The target is a GIY-YIG domain-containing protein from the Terrabacteria group.

Target sequence: MASHYMYVLECADGSLYTGYAVDVQARLAVHNAGKGAKYTRARLPVSLLAYAEFSTKHDAMHAEYAFKQLSRNEKDALLAVASHSSFEEALEELLG

Starting minibinder sequence: GREERDRRYREEVERTLARMRALEGLTPSQRRGFELFKRLAERGEPEAMAKAAEDLLEFLEEGVEERARRARQ

Backbone model:
């Protein structure tokens, strides 16, 4: 039953925030209630752009780390793919 | 059939990639994004990749045009 996610938010200023959660919708609500990270609290509201499920925390955090290391333009390319197909599949191609 | 449709979309992806490659004034960061997209598109569903390529091209063109406009002003 336990699931592990990495997720990407768009902040009000257009910047991106990447995180890890076991429940993405609950985490999104925490951010928008102003009870999340300092970064997002300063840039509300936030919206969910993408998320991917992994069987282990290690894999979700690895994907989160790899995505964070991309330049903004690389993130945009991967998110463009995700919006028309699968973010999980796009991340797998990145990590493979 | 499906094979013909997929081939047409792959050709469309290649045409759109060619337009991206021909853009002048891309920053190194934008070129890295373009290169990552090429890698992703090789394995993705053709119709989805054609749509994603158009989105990325539009984004790149807006950035190039904005920089050119500022330079003229």
């Amino acid at each position: 039953m336990a699931s592990h996610y990495m997720y990407v938010l768009e902040c009000a200023d257009g910047s991106l925030y990447t995180g890890y959660a076991v429940d993405v919708q609950a985490r999104l609500a925490v951010h928008n209630a102003g009870k999340g990270a300092k970064y997002t609290r300063a840039r509300l509201p936030v919206s969910l752009l993408a998320y991917a499920e992994f069987s282990t925390k290690h894999d979700a955090m690895h994907a989160e780390y790899a995505f964070k290391q991309l330049s903004r333009n690389e993130k945009d390319a991967l998110l463009a793919v995700a919006s028309h197909s699968s973010f999980e599949e796009a991340l797998e191609e990145l990590l493979g | 059939g499906r094979e013909e449709r997929d081939r047409r979309y792959r050709e469309e992806v290649e045409r759109t990639l060619a337009r991206m490659r021909a853009l002048e004034g891309l920053t190194p960061s934008q070129r890295r994004g373009f290169e990552l997209f090429k890698r992703l598109a090789e394995r993705g569903e053709p119709e989805a990749m054609a749509k994603a390529a158009e989105d990325l091209l539009e984004f790149l063109e807006e950035g190039v045009e904005e920089r050119a406009r500022r330079a003229r002003q």

All structures and binding changes described here are computed predictions rather than measurements.

The first variant, L56F, is predicted to bind far more tightly than the starting design. Leucine 56, in the binder's third helix, rests against the target's A77, whereas phenylalanine covers both D76 and A77. Two contacts also appear along the binder's second helix, where F37 reaches the target's A77 and L40 its E93. The broader ring probably fills the space against the target helix more completely. L56F is carried forward as the running best.

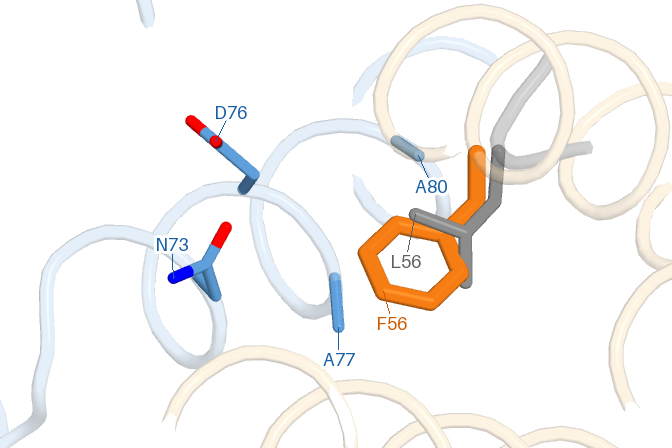
The L56F swap, with the old side chain in gray, the new one in orange and target residues N73, D76, A77 and A80 in blue. In every panel, a dashed line is a polar contact in that particular model; the text follows the consensus of the predictions, so the two can differ.

For the variant combining K51M and F56Y, the prediction is weaker binding. Methionine lies against the target's H84, as lysine did. Tyrosine retains the ring's contacts with the target's D76 and A77 and adds a hydrogen bond to the backbone of its N73. That bond may not repay the cost of taking a hydroxyl out of water, but either swap could be responsible, and neither is kept.

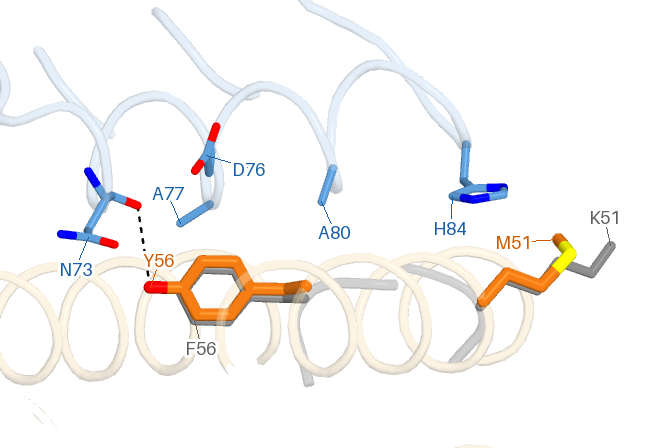
F56Y and K51M with target residues N73, D76, A77, A80 and H84.

Compared with the running best, the A48M variant is computed to bind less well. Both side chains touch the target's H84 from the binder's third helix, so the contacts do not explain the loss. The site may simply suit a small residue.

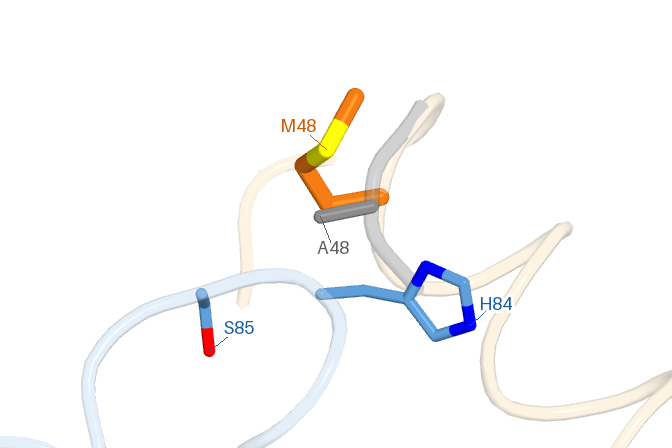
A48M beside target residues H84 and S85.

With G33N and F56I, the binder is expected to engage the target far less readily, and no reliable bound arrangement emerges. In the running best, G33 of the second helix only grazes the target's N73, E74 and A77. Asparagine could crowd this close approach, while isoleucine gives up the ring that covers the target's D76 and A77. The two effects cannot be separated.

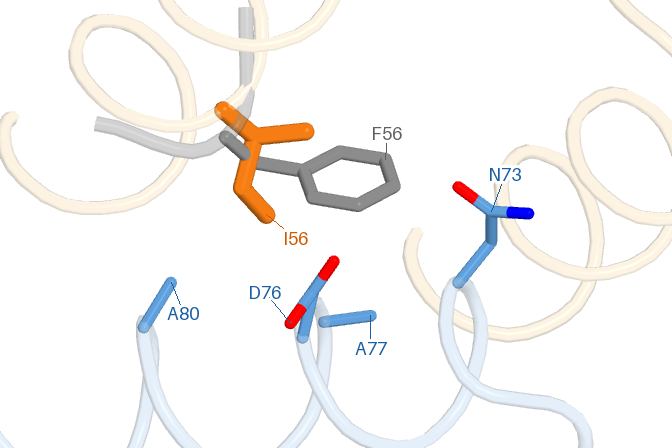
F56I laid onto the earlier design's pose, with target residues N73, D76, A77 and A80.

Placed in the running best, R32Y appears strongly unfavorable to predicted binding. The binder's R32, in the second helix, lies against the target's E74, whereas the tyrosine variant cannot be positioned with confidence. A flexible, positively charged side chain plausibly suits this acidic neighbor much better than a rigid, neutral ring.

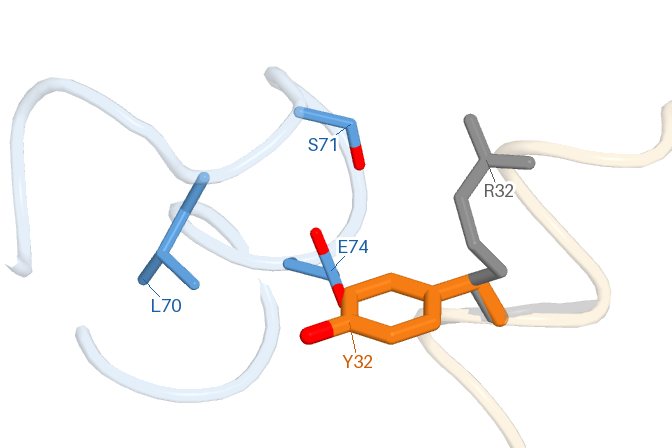
R32Y superimposed on the earlier design's pose, with target residues L70, S71 and E74.

Taken alone, R39N is predicted to loosen binding. From the second helix, arginine donates hydrogen bonds to the backbone of the target's E93 and L94 and forms a salt bridge with E93. Asparagine makes no lasting contact, presumably because it is too short and lacks the charge. The binder's A52 also loses touch with the target's V81, and the swap is not retained.

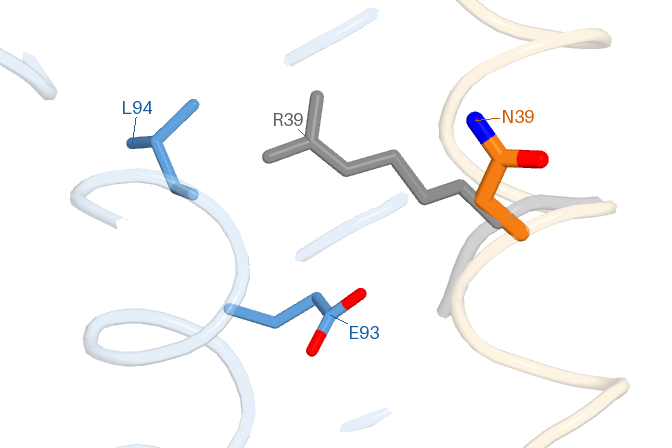
R39N with target residues E93 and L94.

For S29A, the modelled result is weaker binding. Serine 29, in the binder's second helix, hydrogen-bonds to the target's S71 and N73, which alanine merely brushes. Since the swap removes only a hydroxyl, the loss of these polar interactions is the likely cause.

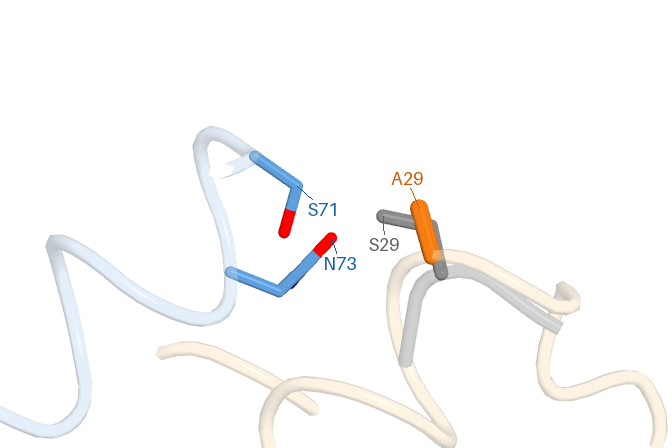
S29A beside target residues S71 and N73.

Set against the running best, the variant carrying K51G and F59I is predicted to bind better. Both positions lie in the third helix. Lysine's side-chain contact with the target's H84 gives way to a hydrogen bond from the glycine backbone, while isoleucine takes over phenylalanine's contact with the target's D76. Elsewhere, the binder's S29 gains a hydrogen bond to the backbone of the target's N73, and the binder's A52 now meets the target's H84. Smaller side chains may let the helix settle closer, although neither swap can be credited alone. Both join L56F in the running best.

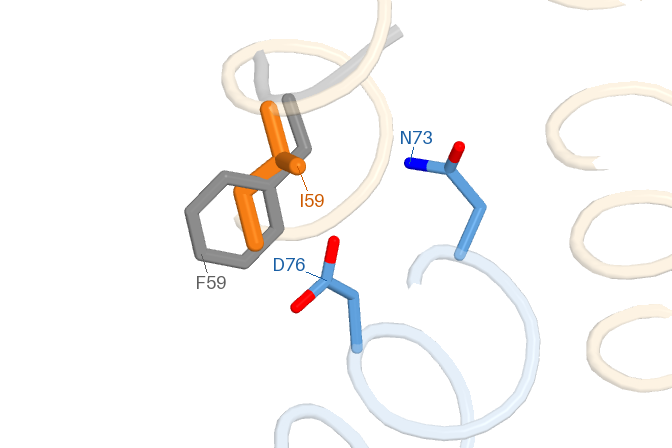
F59I with target residues N73 and D76.

With S29D, the binder is expected to bind about as before. Aspartate preserves hydrogen bonds to the target's S71 and N73, including the one to the N73 backbone. It also presses against N73, while the bond from its own backbone to S71 disappears. Read alongside S29A, this suggests that the position needs a hydrogen-bonding group, which can be neutral or acidic. Serine stays.

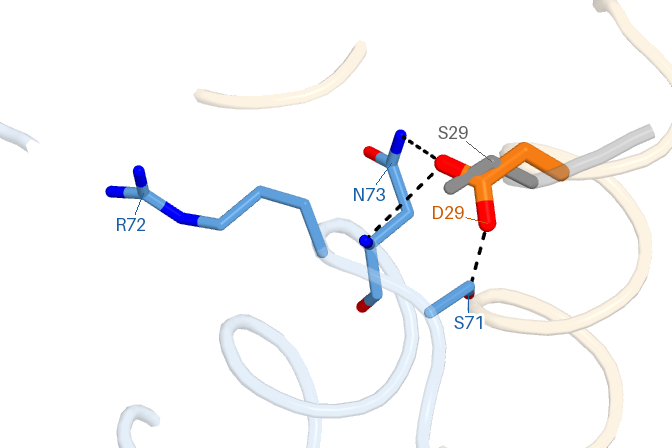
S29D with target residues S71, R72 and N73.

Introduced together, S29D and E62R seem inconsequential for predicted binding. Aspartate again bonds to the target's S71 and N73. Position 62, in the binder's third helix, has no persistent target partner as either glutamate or arginine, which probably explains why reversing its charge matters so little. The running best is unchanged.

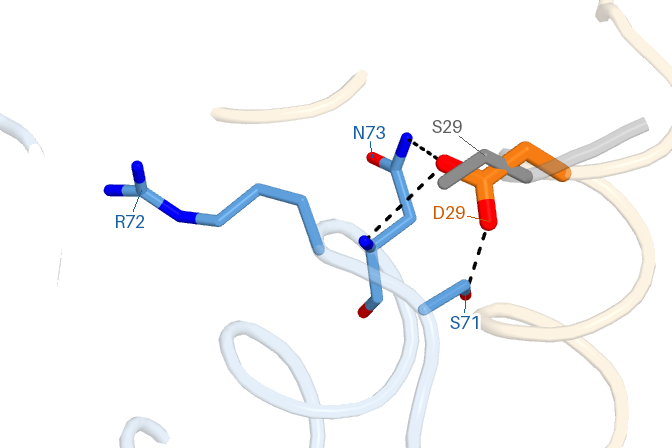
The S29D swap of this pair, with target residues S71, R72 and N73.

On its own, G51P is predicted to bind about as tightly as the running best. Proline has no backbone amide hydrogen, and glycine's hydrogen bond to the target's H84 is replaced by packing against the same residue. The binder's A52 also loses contact with the target's V81. The glycine bond therefore seems replaceable, but proline brings no advantage and is not adopted.

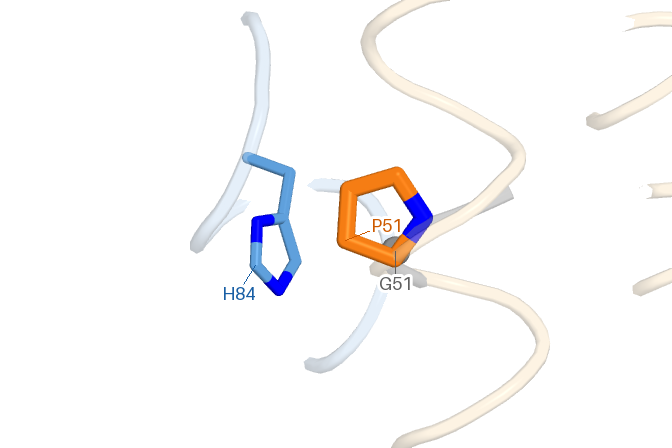
G51P beside target residue H84.

For F37M combined with A52Y, the prediction is far weaker binding, with no dependable structure for the complex. In the running best, F37 reaches from the second helix to the target's A77 and V81, and A52 sits against the target's V81 and H84 from the third. Methionine removes a broad aromatic surface, and tyrosine may overfill a space suited to a methyl group. Either change, or both, could disrupt the packing around V81.

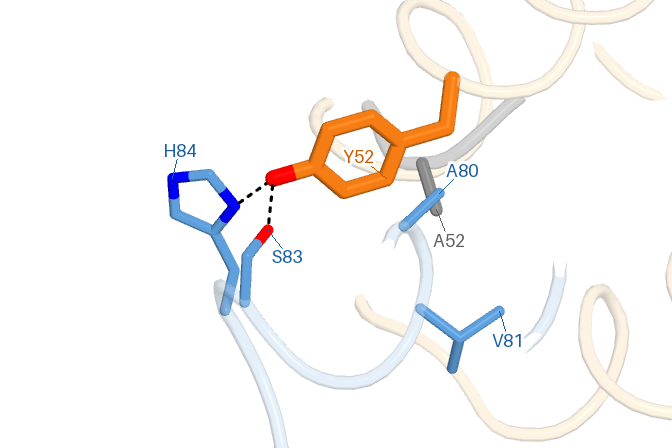
A52Y with target residues A80, V81, S83 and H84.

Relative to the running best, the L60E variant is computed to bind far worse, and its placement on the target is uncertain. The binder's L60 makes only glancing contact with the target's N73, too little to explain so large a loss. Leucine may instead help hold the third helix within the binder's fold, or glutamate may bring a charge where it is poorly accommodated.

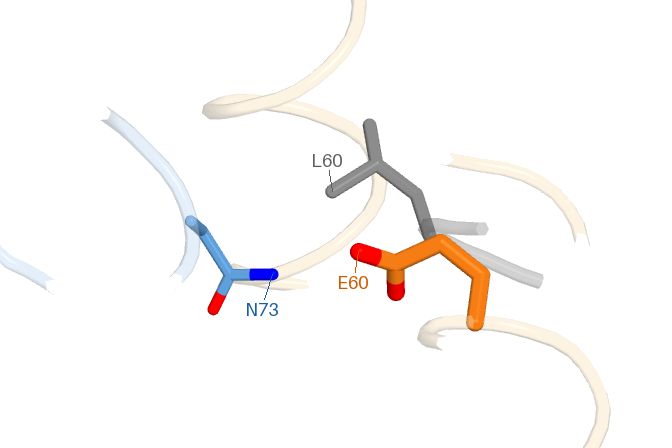
L60E laid onto the earlier design's pose, with target residue N73.

Carrying Q30K and R43L, both in the second helix, the binder is expected to bind far less readily. Lysine still touches the target's N73, and leucine still touches its E93. The binder's R39 gains a salt bridge to that glutamate, but S29 loses its bond to the backbone of the target's N73, and A52 loses contact with the target's V81. Lysine may disturb the polar network around N73, or leucine may be a poor partner for an acidic residue; this variant does not distinguish the two.

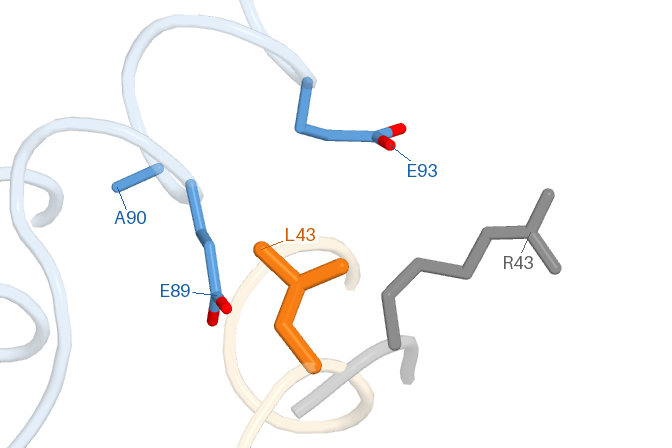
R43L with target residues E89, A90 and E93.

In the running best, M49I appears to make little difference to modelled binding. Isoleucine, like methionine, meets the target's V81 from the third helix, and the binder's A52 picks up a contact with the target's A80. Either hydrophobic shape seems adequate beside the valine, and methionine is retained.

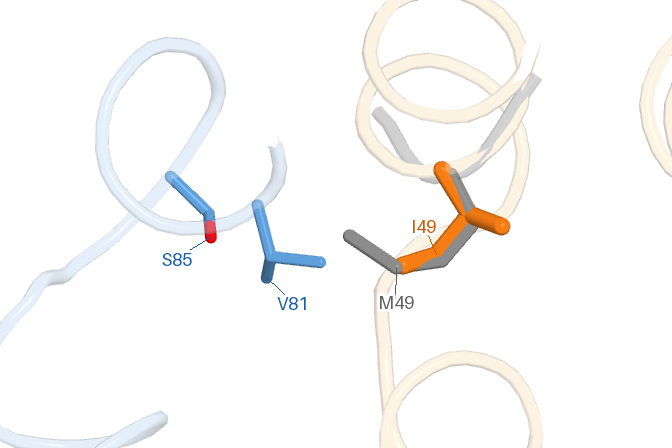
M49I beside target residues V81 and S85.

Taken together, S29D and A48S are predicted to leave binding about as tight as in the running best. Aspartate maintains hydrogen bonds to the target's S71 and N73. Serine keeps alanine's contact with the target's H84 and adds a hydrogen bond to its backbone, with no evident net benefit. Together with A48M, this is consistent with a preference for a small side chain at position 48. Neither swap is carried forward.

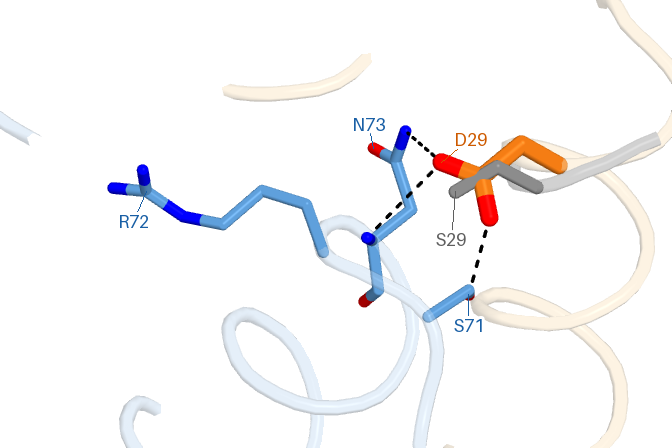
S29D in the variant that also carries A48S, with target residues S71, R72 and N73.

For S29D paired with G51L, computed binding is about the same. Aspartate makes its familiar bonds to the target's S71 and N73. Leucine lies against the target's H84 in place of glycine's backbone hydrogen bond, and the binder's A52 loses its own contact with that histidine. Position 51 thus appears able to hold a larger side chain, so small size there is unlikely to be essential. The running best stands.

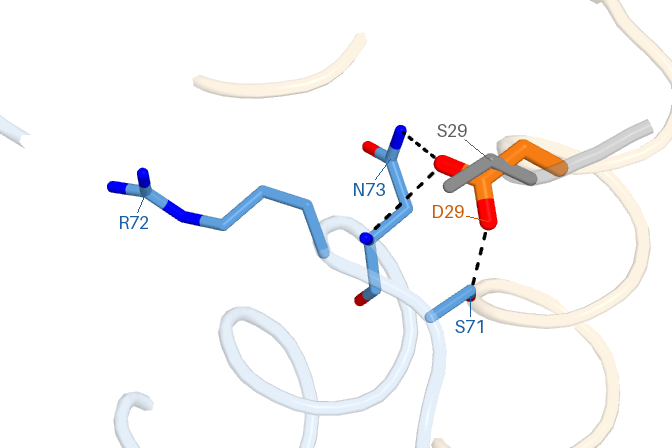
S29D in the variant that also carries G51L, with target residues S71, R72 and N73.

Against the running best, the M49E variant is predicted to bind far worse. Methionine rests on the target's V81, but with glutamate no trustworthy binding geometry is obtained. Because isoleucine is tolerated here, the likely difficulty is a carboxylate facing a nonpolar side chain that cannot replace the water it displaces.

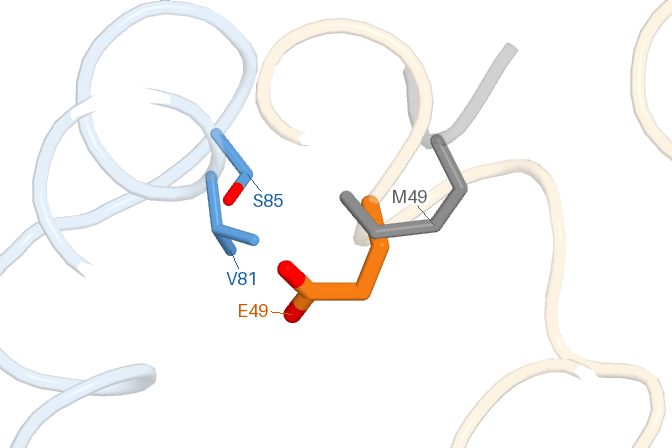
M49E superimposed on the earlier design's pose, with target residues V81 and S85.

Placed in the running best, A52L seems strongly unfavorable to predicted binding. Alanine fits against the target's V81 and H84, whereas the leucine variant has no well-defined position on the target. Both residues are nonpolar, so bulk is the probable problem, a reading that also fits the variant containing A52Y.

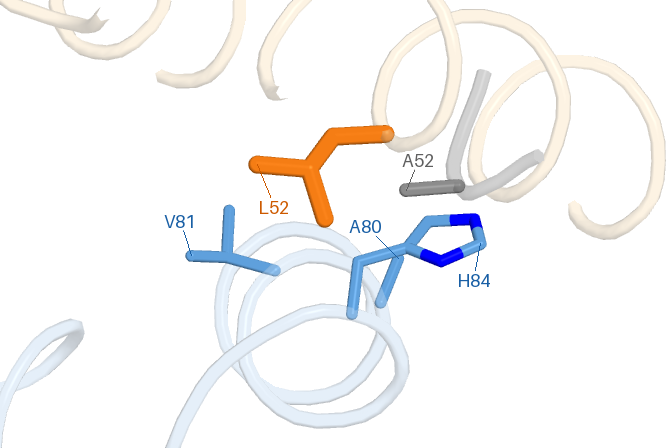
A52L with target residues A80, V81 and H84.

The best design overall carries L56F, K51G and F59I. It is predicted to bind far better than the starting design, and its interface is modelled with confidence.

Final sequence: GREERDRRYREEVERTLARMRALEGLTPSQRRGFELFKRLAERGEPEAMAGAAEDFLEILEEGVEERARRARQ

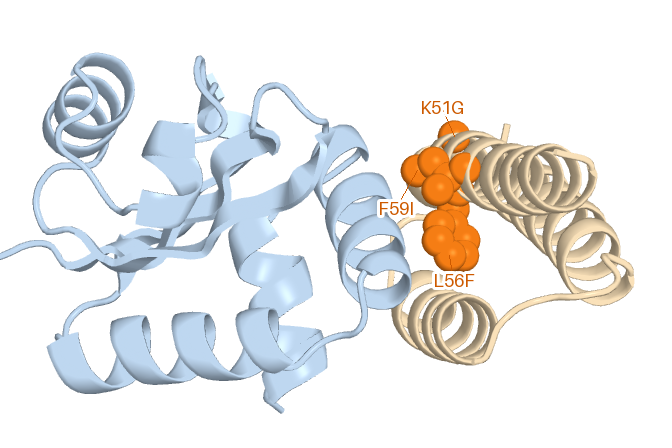
The whole final complex, with the target in pale blue, the binder in pale orange and the side chains that differ from the start as orange spheres.

The predictions favor a binder whose second and third helices present a closely fitted nonpolar surface to the target's A77, L78 and V81. On the binder, this means phenylalanine rather than leucine at 56, a hydrophobic residue such as methionine or isoleucine at 49, and small residues at 48 and especially 52, with F37 and L40 completing the patch. Glycine at 51 and isoleucine at 59 are favored as a pair, although 51 also accepts proline or leucine.

Around this patch, the predictions favor polar partners: serine or aspartate at binder position 29 for the target's S71 and N73, and arginine at 32, which forms a salt bridge with the target's E74 in the final complex. Arginine is also preferred to asparagine at 39, although it makes no steady contact in that complex. The binder's Q30, G33, F37 and R43 are best retained, with the caveat that each is changed only alongside another swap. The changes to avoid are added bulk at 48 or 52, glutamate at 49 or 60, tyrosine at 32, and loss of the hydrogen-bonding group at 29.